Interviewer: The target is an SCP2 domain-containing protein from Actinomycetota: MRYLSPDWIEEVGRLVSADLDLQALGALHRIGITQVITESPDGTVTYHLQSGNGRVAFGPGPAGPEDVRLEQEWFSAVDVATGEITAEDAFITGCIRLSGNAPLLLECQAVLAALDPIFTAVADRTDYRK

The starting binder is a nanobody, numbered sequentially: EVQLLESGGGEVQPGGSLRLSCAASGFTFSDYTMSWYRQAPGKQREWVSVIGLRGRTIYAESVKGRFTISRDNAKNTLYLQMSSLRAEDTAVYYCTSLLSRRNPFAWGLRYWGQGTLVTVKP

Co-folded model of the target and the binder:
Amino acid sequence: MRYLSPDWIEEVGRLVSADLDLQALGALHRIGITQVITESPDGTVTYHLQSGNGRVAFGPGPAGPEDVRLEQEWFSAVDVATGEITAEDAFITGCIRLSGNAPLLLECQAVLAALDPIFTAVADRTDYRK
Amino acid sequence: EVQLLESGGGEVQPGGSLRLSCAASGFTFSDYTMSWYRQAPGKQREWVSVIGLRGRTIYAESVKGRFTISRDNAKNTLYLQMSSLRAEDTAVYYCTSLLSRRNPFAWGLRYWGQGTLVTVKP
Repeated sequence: MRYLSPDWIEEVGRLVSADLDLQALGALHRIGITQVITESPDGTVTYHLQSGNGRVAFGPGPAGPEDVRLEQEWFSAVDVATGEITAEDAFITGCIRLSGNAPLLLECQAVLAALDPIFTAVADRTDYRK
Repeated sequence: EVQLLESGGGEVQPGGSLRLSCAASGFTFSDYTMSWYRQAPGKQREWVSVIGLRGRTIYAESVKGRFTISRDNAKNTLYLQMSSLRAEDTAVYYCTSLLSRRNPFAWGLRYWGQGTLVTVKP
């Protein structure tokens, strides 16, 4: 799968929906996060994570409601997705721009960190070349 | 139990060198991005360098060309080789990790060592 392609977004969404432990965390944490990646092979790609009401969803387009927006360029997104830099370090260095409710992002890290196994599993099947 | 233990700090003259070590335990060291931060007296913590899973290194502009981050996954050890040290490098140096990998949503759950003090004499 190409990184950030429609197929990639759909596969991550499938894995998120199927992860029962992650879904249970959706009852504990309410947050919508939009990711915007510019200068990808397909132009600007927007996708989201939505947690709340006993579920967690991952899909194309902005979160609804959107609490946090993270914007970065393709190369920054690839460095994060391949484990060369963390998202927090990319933010500190200015590669990721954050807008919205930053305190809420930090409060919800239990559900967000629970995504690690899904991103690790999909990474082995992902082509990150531009 | 996650543990990060820094060592190798001390006093040094300007232009001198030090090598910091960080012994890591309680997690699979080779699976995670590792970072150095520092905190000068009275200032906020400042990112210094990061080393990725495949060995890519990135440095703060203030230390680029003078500091080298490296890791030995067989020894569960992170290193920072510092050279051409300046008075502004005086700080407590911290070994850190989020214990998160490949996750664009993971923020703020960073683990910290107790730090090791580096003093560059004026």

Designer: Every structure, gain, loss and neutral result here is computed rather than measured.

Interviewer: Take Phe105→Leu + Gly108→Ile. Binder Phe105, in CDR3, fills a largely hydrophobic target pocket, and Gly108's backbone hydrogen-bonds to target Glu88. Is this variant likely to gain or lose affinity?

Designer: Likely to lose it. Leucine no longer reaches target Tyr47, Phe58, Leu115 or Phe119, and Ile108 trades the Glu88 bond for contacts with target Leu106 and Gln109. An underfilled pocket is plausible, but either edit could be responsible.

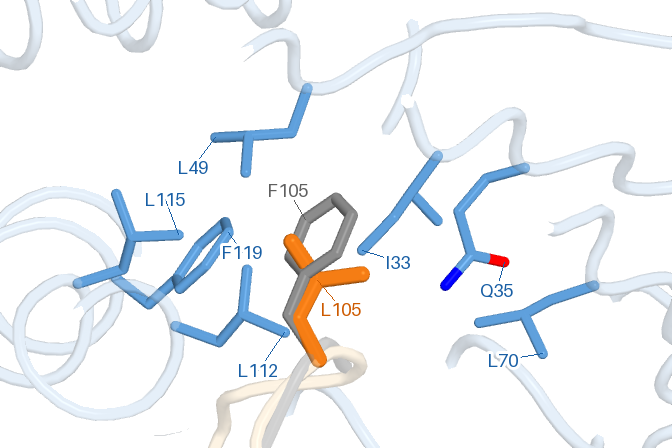
Phe105→Leu near target Ile33, Leu49, Leu112 and Phe119, with the old side chain gray, the new orange and target residues blue. In every panel, a dashed line is a polar contact in that particular model; some don't hold up in repeat predictions, and the text doesn't count them.

Interviewer: In CDR2, Arg56 forms a salt bridge with target Asp79 and contacts Glu84. Is Arg56→Tyr predicted to bind more tightly than the baseline?

Designer: No, predicted binding is essentially unchanged, so arginine stays. Tyrosine rests against Glu84 without the salt bridge. Elsewhere, new packing may offset lost hydrogen bonds.

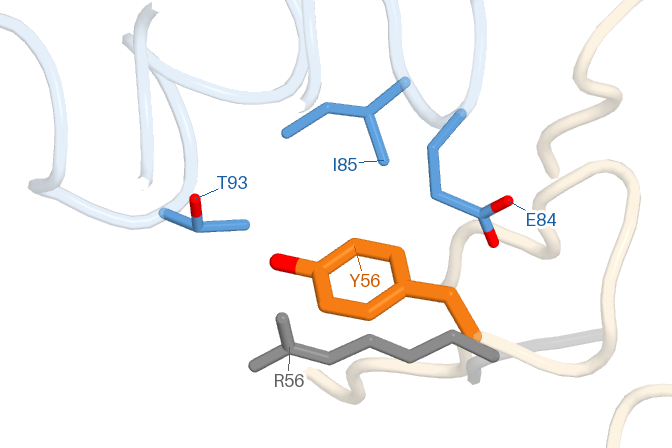
Arg56→Tyr near target Glu84, Ile85 and Thr93, with the old binder overlaid on the new pose.

Interviewer: CDR3's Trp107 sits among target Leu70, Ala87, Glu88, Phe91, Ile96, Leu98 and Leu105. Is Trp107→Phe bad news for binding?

Designer: No, the prediction is good news, and this becomes the baseline. Phenylalanine keeps those contacts except Ile96 and Leu98. The smaller ring may fit this hydrophobic pocket more comfortably.

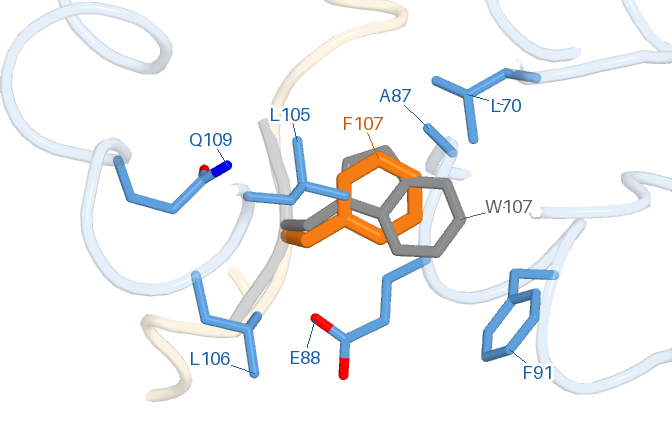
Trp107→Phe among target Leu70, Phe91 and Leu105.

Interviewer: CDR3's Asn103 hydrogen-bonds to target Asp116 and the backbone of Leu112. Would Asn103→Phe gain or lose affinity?

Designer: It likely loses affinity. The ring lies against target Ala81, Asp116 and Phe119 but makes neither bond, and binder Ser100 also loses its bond to Asp116. Packing seems a poor substitute for these polar links.

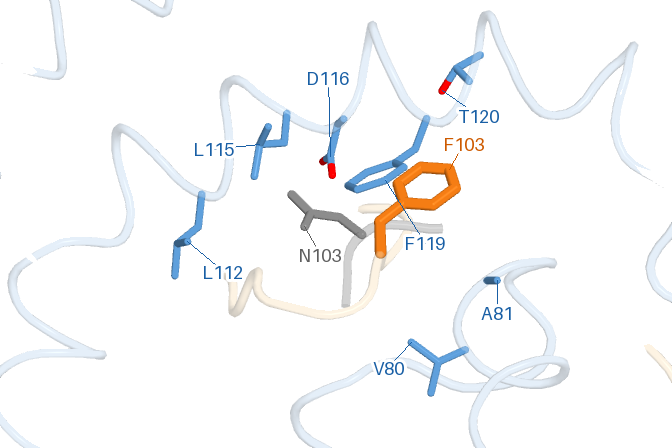
Asn103→Phe near target Leu112, Asp116 and Phe119.

Interviewer: CDR2's Gly55 only grazes target Glu84. Does Gly55→Arg bind more tightly?

Designer: No, modelled binding is about the same, so glycine stays. Arginine also just brushes Glu84, forming no salt bridge despite the opposite charges.

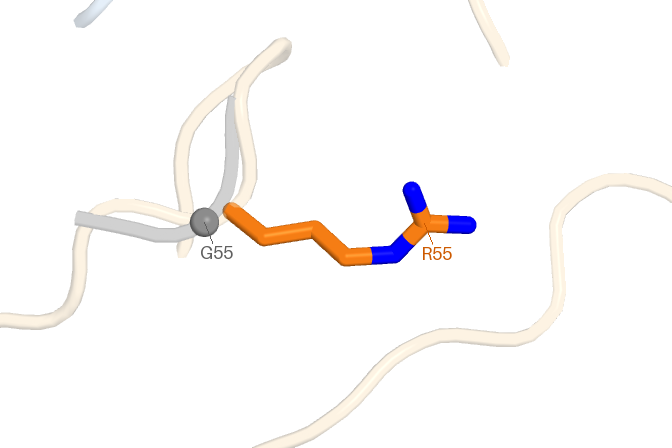
Gly55→Arg, with no target residue close enough to draw.

Interviewer: CDR3's Arg102 touches target Ala81, Thr82 and Ala123, with a backbone hydrogen bond to Val80. Is Arg102→Trp bad news?

Designer: Yes, binding is predicted to weaken. Tryptophan adds contact with target Phe119 and Thr120 but loses the backbone bond, perhaps because its bulk displaces the loop.

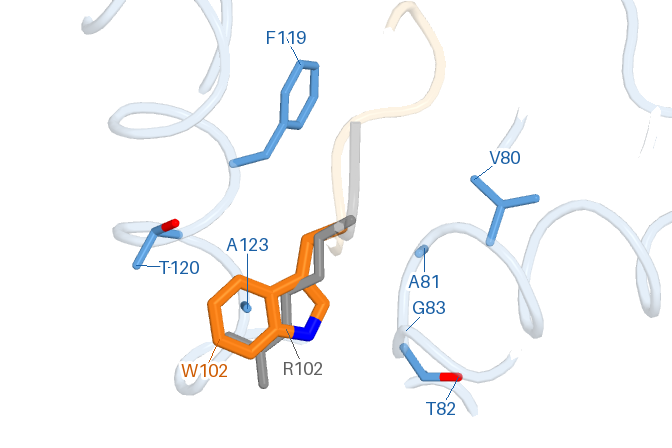
Arg102→Trp near target Val80, Thr82, Phe119 and Ala123.

Interviewer: Consider Arg54→Lys + Arg102→Gly. CDR2's Arg54 hydrogen-bonds to target Thr82 and forms a salt bridge with Glu84, while Arg102 sits as before. Is affinity likely to rise or fall?

Designer: Likely neither, and the baseline stands. Lysine still contacts Glu84 but drops both those interactions, and glycine hardly meets the target. Neither arginine appears essential, though the edits could offset each other.

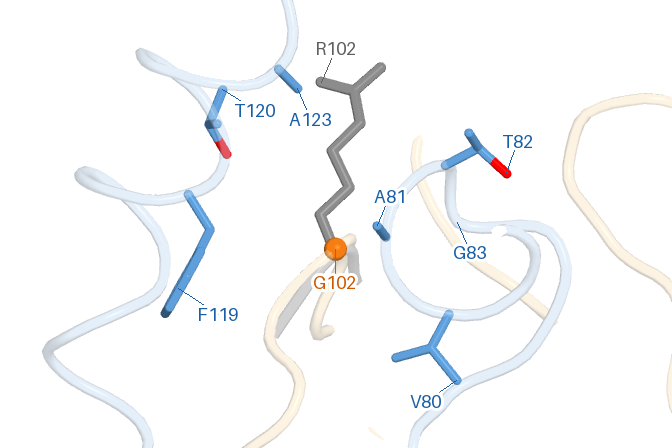
Arg102→Gly near target Val80, Ala81 and Phe119.

Interviewer: CDR2's Ile58 leans on target Thr93. Does Ile58→Tyr bind more tightly than the baseline?

Designer: Yes, it is predicted to, and the edit carries forward. Tyrosine leans on the same residue. Its ring may cover that surface better, but the contacts alone don't explain the gain.

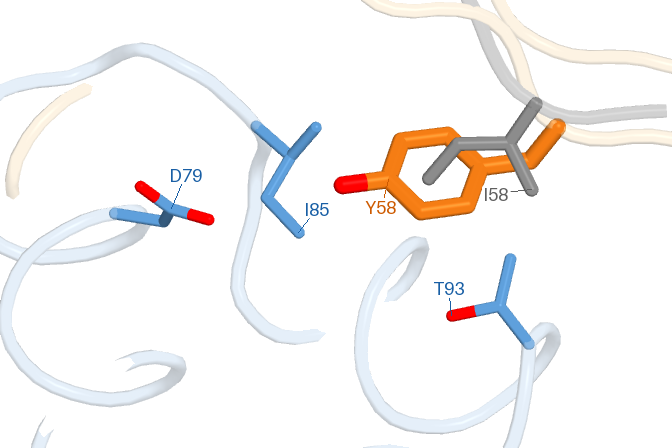
Ile58→Tyr near target Asp79, Ile85 and Thr93.

Interviewer: Back at binder Asn103, bonded to target Leu112 and Asp116, is Asn103→Tyr bad news?

Designer: Yes, the predicted loss is large. Tyrosine touches target Leu112, Ala113 and Asp116, but both hydrogen bonds disappear, as does binder Ser100's. As with phenylalanine, a bulky ring seems to disrupt the polar network.

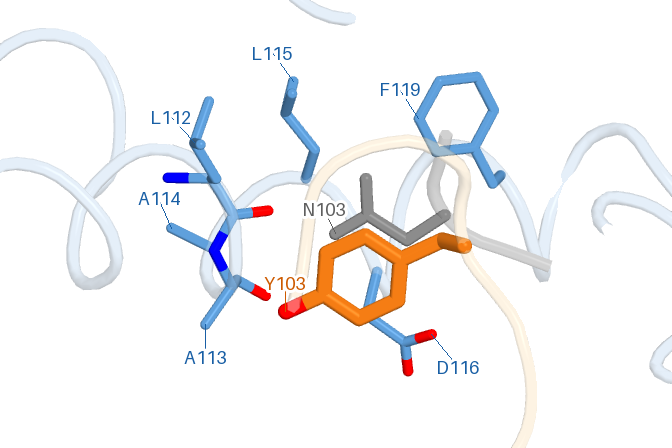
Asn103→Tyr near target Leu112, Ala113 and Asp116.

Interviewer: CDR2's Gly52 makes only glancing contact with target Glu84 and Ile85. Would Gly52→Tyr gain or lose affinity?

Designer: It likely loses a great deal. Tyrosine presses against both residues, while binder Arg54 loses its hydrogen bond to target Thr82. There may be too little room for a ring.

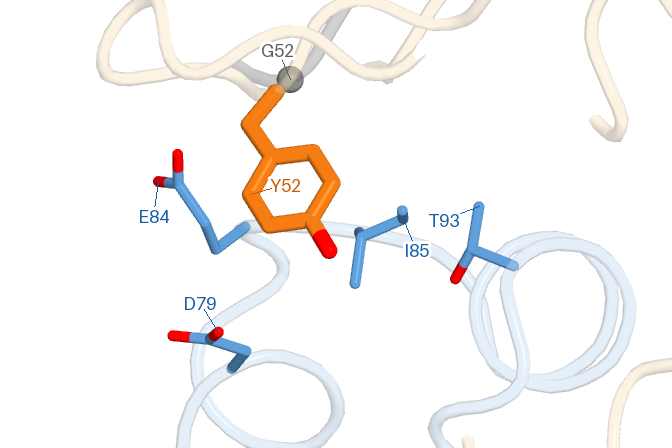
Gly52→Tyr near target Glu84 and Ile85.

Interviewer: CDR2's Thr57 has no consistent contact with the target. Does Thr57→Ala tighten binding?

Designer: No, computed binding hardly changes, and threonine stays. Alanine also makes no lasting contact. Binder Arg54's bond to target Thr82 vanishes here too, so that loss alone probably doesn't explain the Gly52→Tyr result.

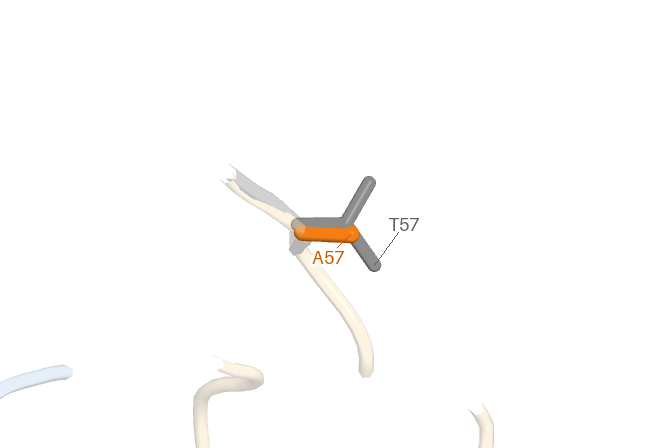
Thr57→Ala, with no target residue near enough to show.

Interviewer: Asn103→Asp replaces the binder amide that bonds to target Leu112 and Asp116. Is that bad news?

Designer: Yes, weaker binding is expected. Aspartate forms backbone-mediated bonds with Asp116 but loses the Leu112 bond and brings two negative charges together. It matches asparagine's size, so repulsion and the missing hydrogen-bond donor are the likely causes.

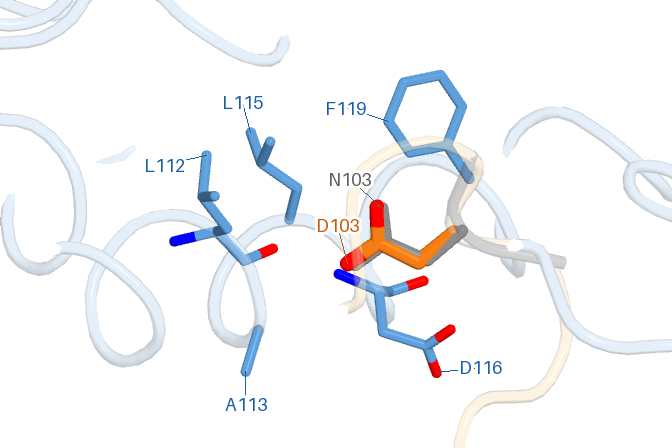
Asn103→Asp near target Leu112, Leu115 and Asp116.

Interviewer: CDR1's Thr33 touches target Ile85 and hydrogen-bonds to Asp89, while CDR3's Arg101 skims target Gly83 and Asp116. Would Thr33→Tyr + Arg101→Asn gain or lose affinity?

Designer: It likely loses heavily. Tyr33 exchanges its contacts for target Thr86, and Asn101 remains peripheral. Binder Val50, Leu53 and Tyr58 each lose an interaction, suggesting the new ring disturbs CDR2, though neither edit is isolated.

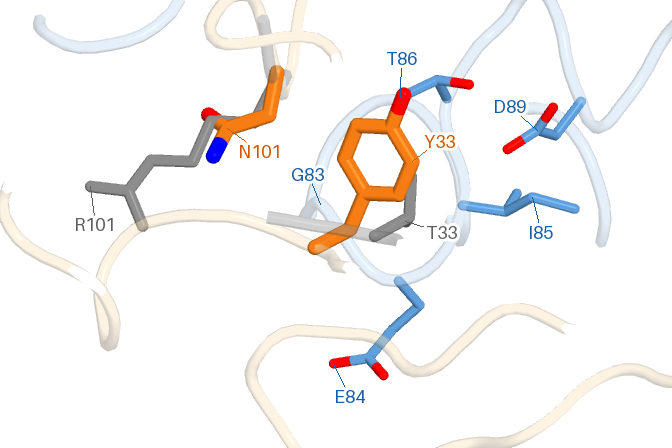
Thr33→Tyr + Arg101→Asn, with target Ile85, Thr86 and Asp89.

Interviewer: CDR2's Leu53 rests on target Gly83, and binder Arg102 on target Ala81, Thr82 and Ala123. Does Leu53→Thr + Arg102→His bind more tightly?

Designer: Yes, predicted binding is tighter, and both edits join the baseline. Thr53 hydrogen-bonds to the target backbone at Gly83, and His102 does so at Ala81 while also reaching Phe119 and Thr120. Satisfying exposed backbone may help, but the credit belongs to the pair.

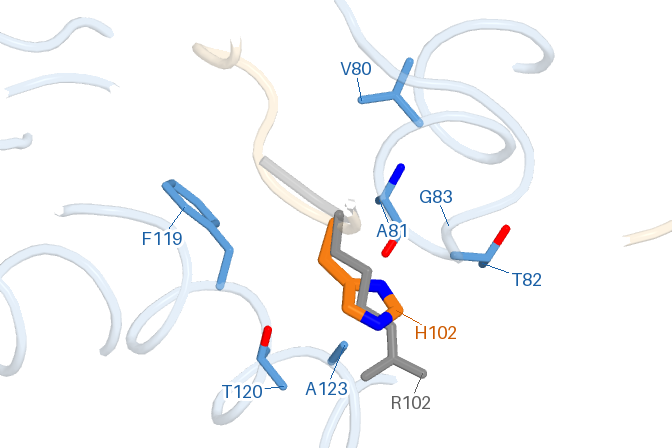
Arg102→His near target Ala81, Thr82, Phe119 and Thr120.

Interviewer: Binder Arg101 lies at the interface's edge, and Phe105 still fills its pocket. Is Arg101→Leu + Phe105→Tyr bad news?

Designer: Yes, predicted affinity falls. Leu101 meets target Gly83, while Tyr105 gains a backbone bond to target Gln109 but loses Gln35 and Tyr47. A hydroxyl may suit the greasy pocket poorly, though Leu101 could contribute.

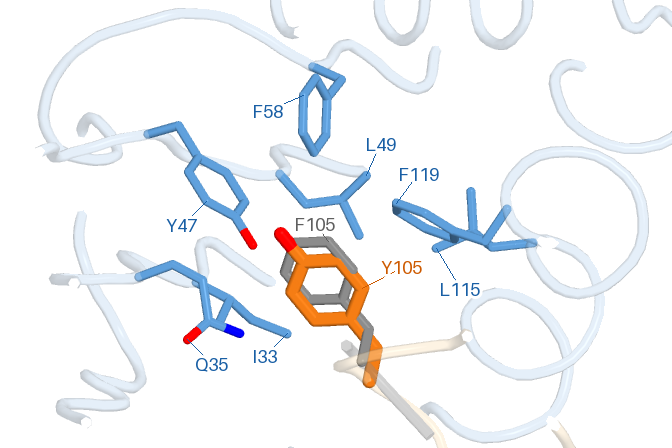
Phe105→Tyr among target Gln35, Tyr47, Phe58 and Phe119.

Interviewer: Which design comes out best?

Designer: The one carrying Leu53→Thr + Ile58→Tyr + Arg102→His + Trp107→Phe, predicted to bind far better than the start, with a confidently modelled interface: EVQLLESGGGEVQPGGSLRLSCAASGFTFSDYTMSWYRQAPGKQREWVSVIGTRGRTYYAESVKGRFTISRDNAKNTLYLQMSSLRAEDTAVYYCTSLLSRHNPFAFGLRYWGQGTLVTVKP

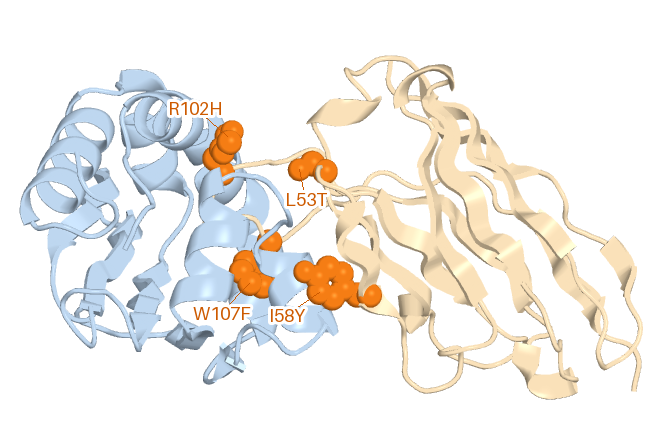
The final complex, with the target pale blue, the binder pale orange and changed side chains as orange spheres.

Interviewer: What does this target want from a binder?

Designer: The predictions favor phenylalanines at binder positions 105 and 107 for the target's hydrophobic pockets, and asparagine at 103 to bond with target Leu112 and Asp116. They also favor binder Tyr58 against target Ile85 and Thr93, and Thr53 together with His102 as polar partners for the target backbone. Binder Arg110 pairs with target Glu88 and Asp89, although no variant tests its importance.

On the binder, they argue against aromatic or acidic residues at 103, bulk at 52 and tryptophan at 102, and less certainly against tyrosine at 33 or changes at 105 and 108. Positions 54 to 57 tolerate the edits tried. Fit and well-placed hydrogen bonds appear to matter more than touching additional residues.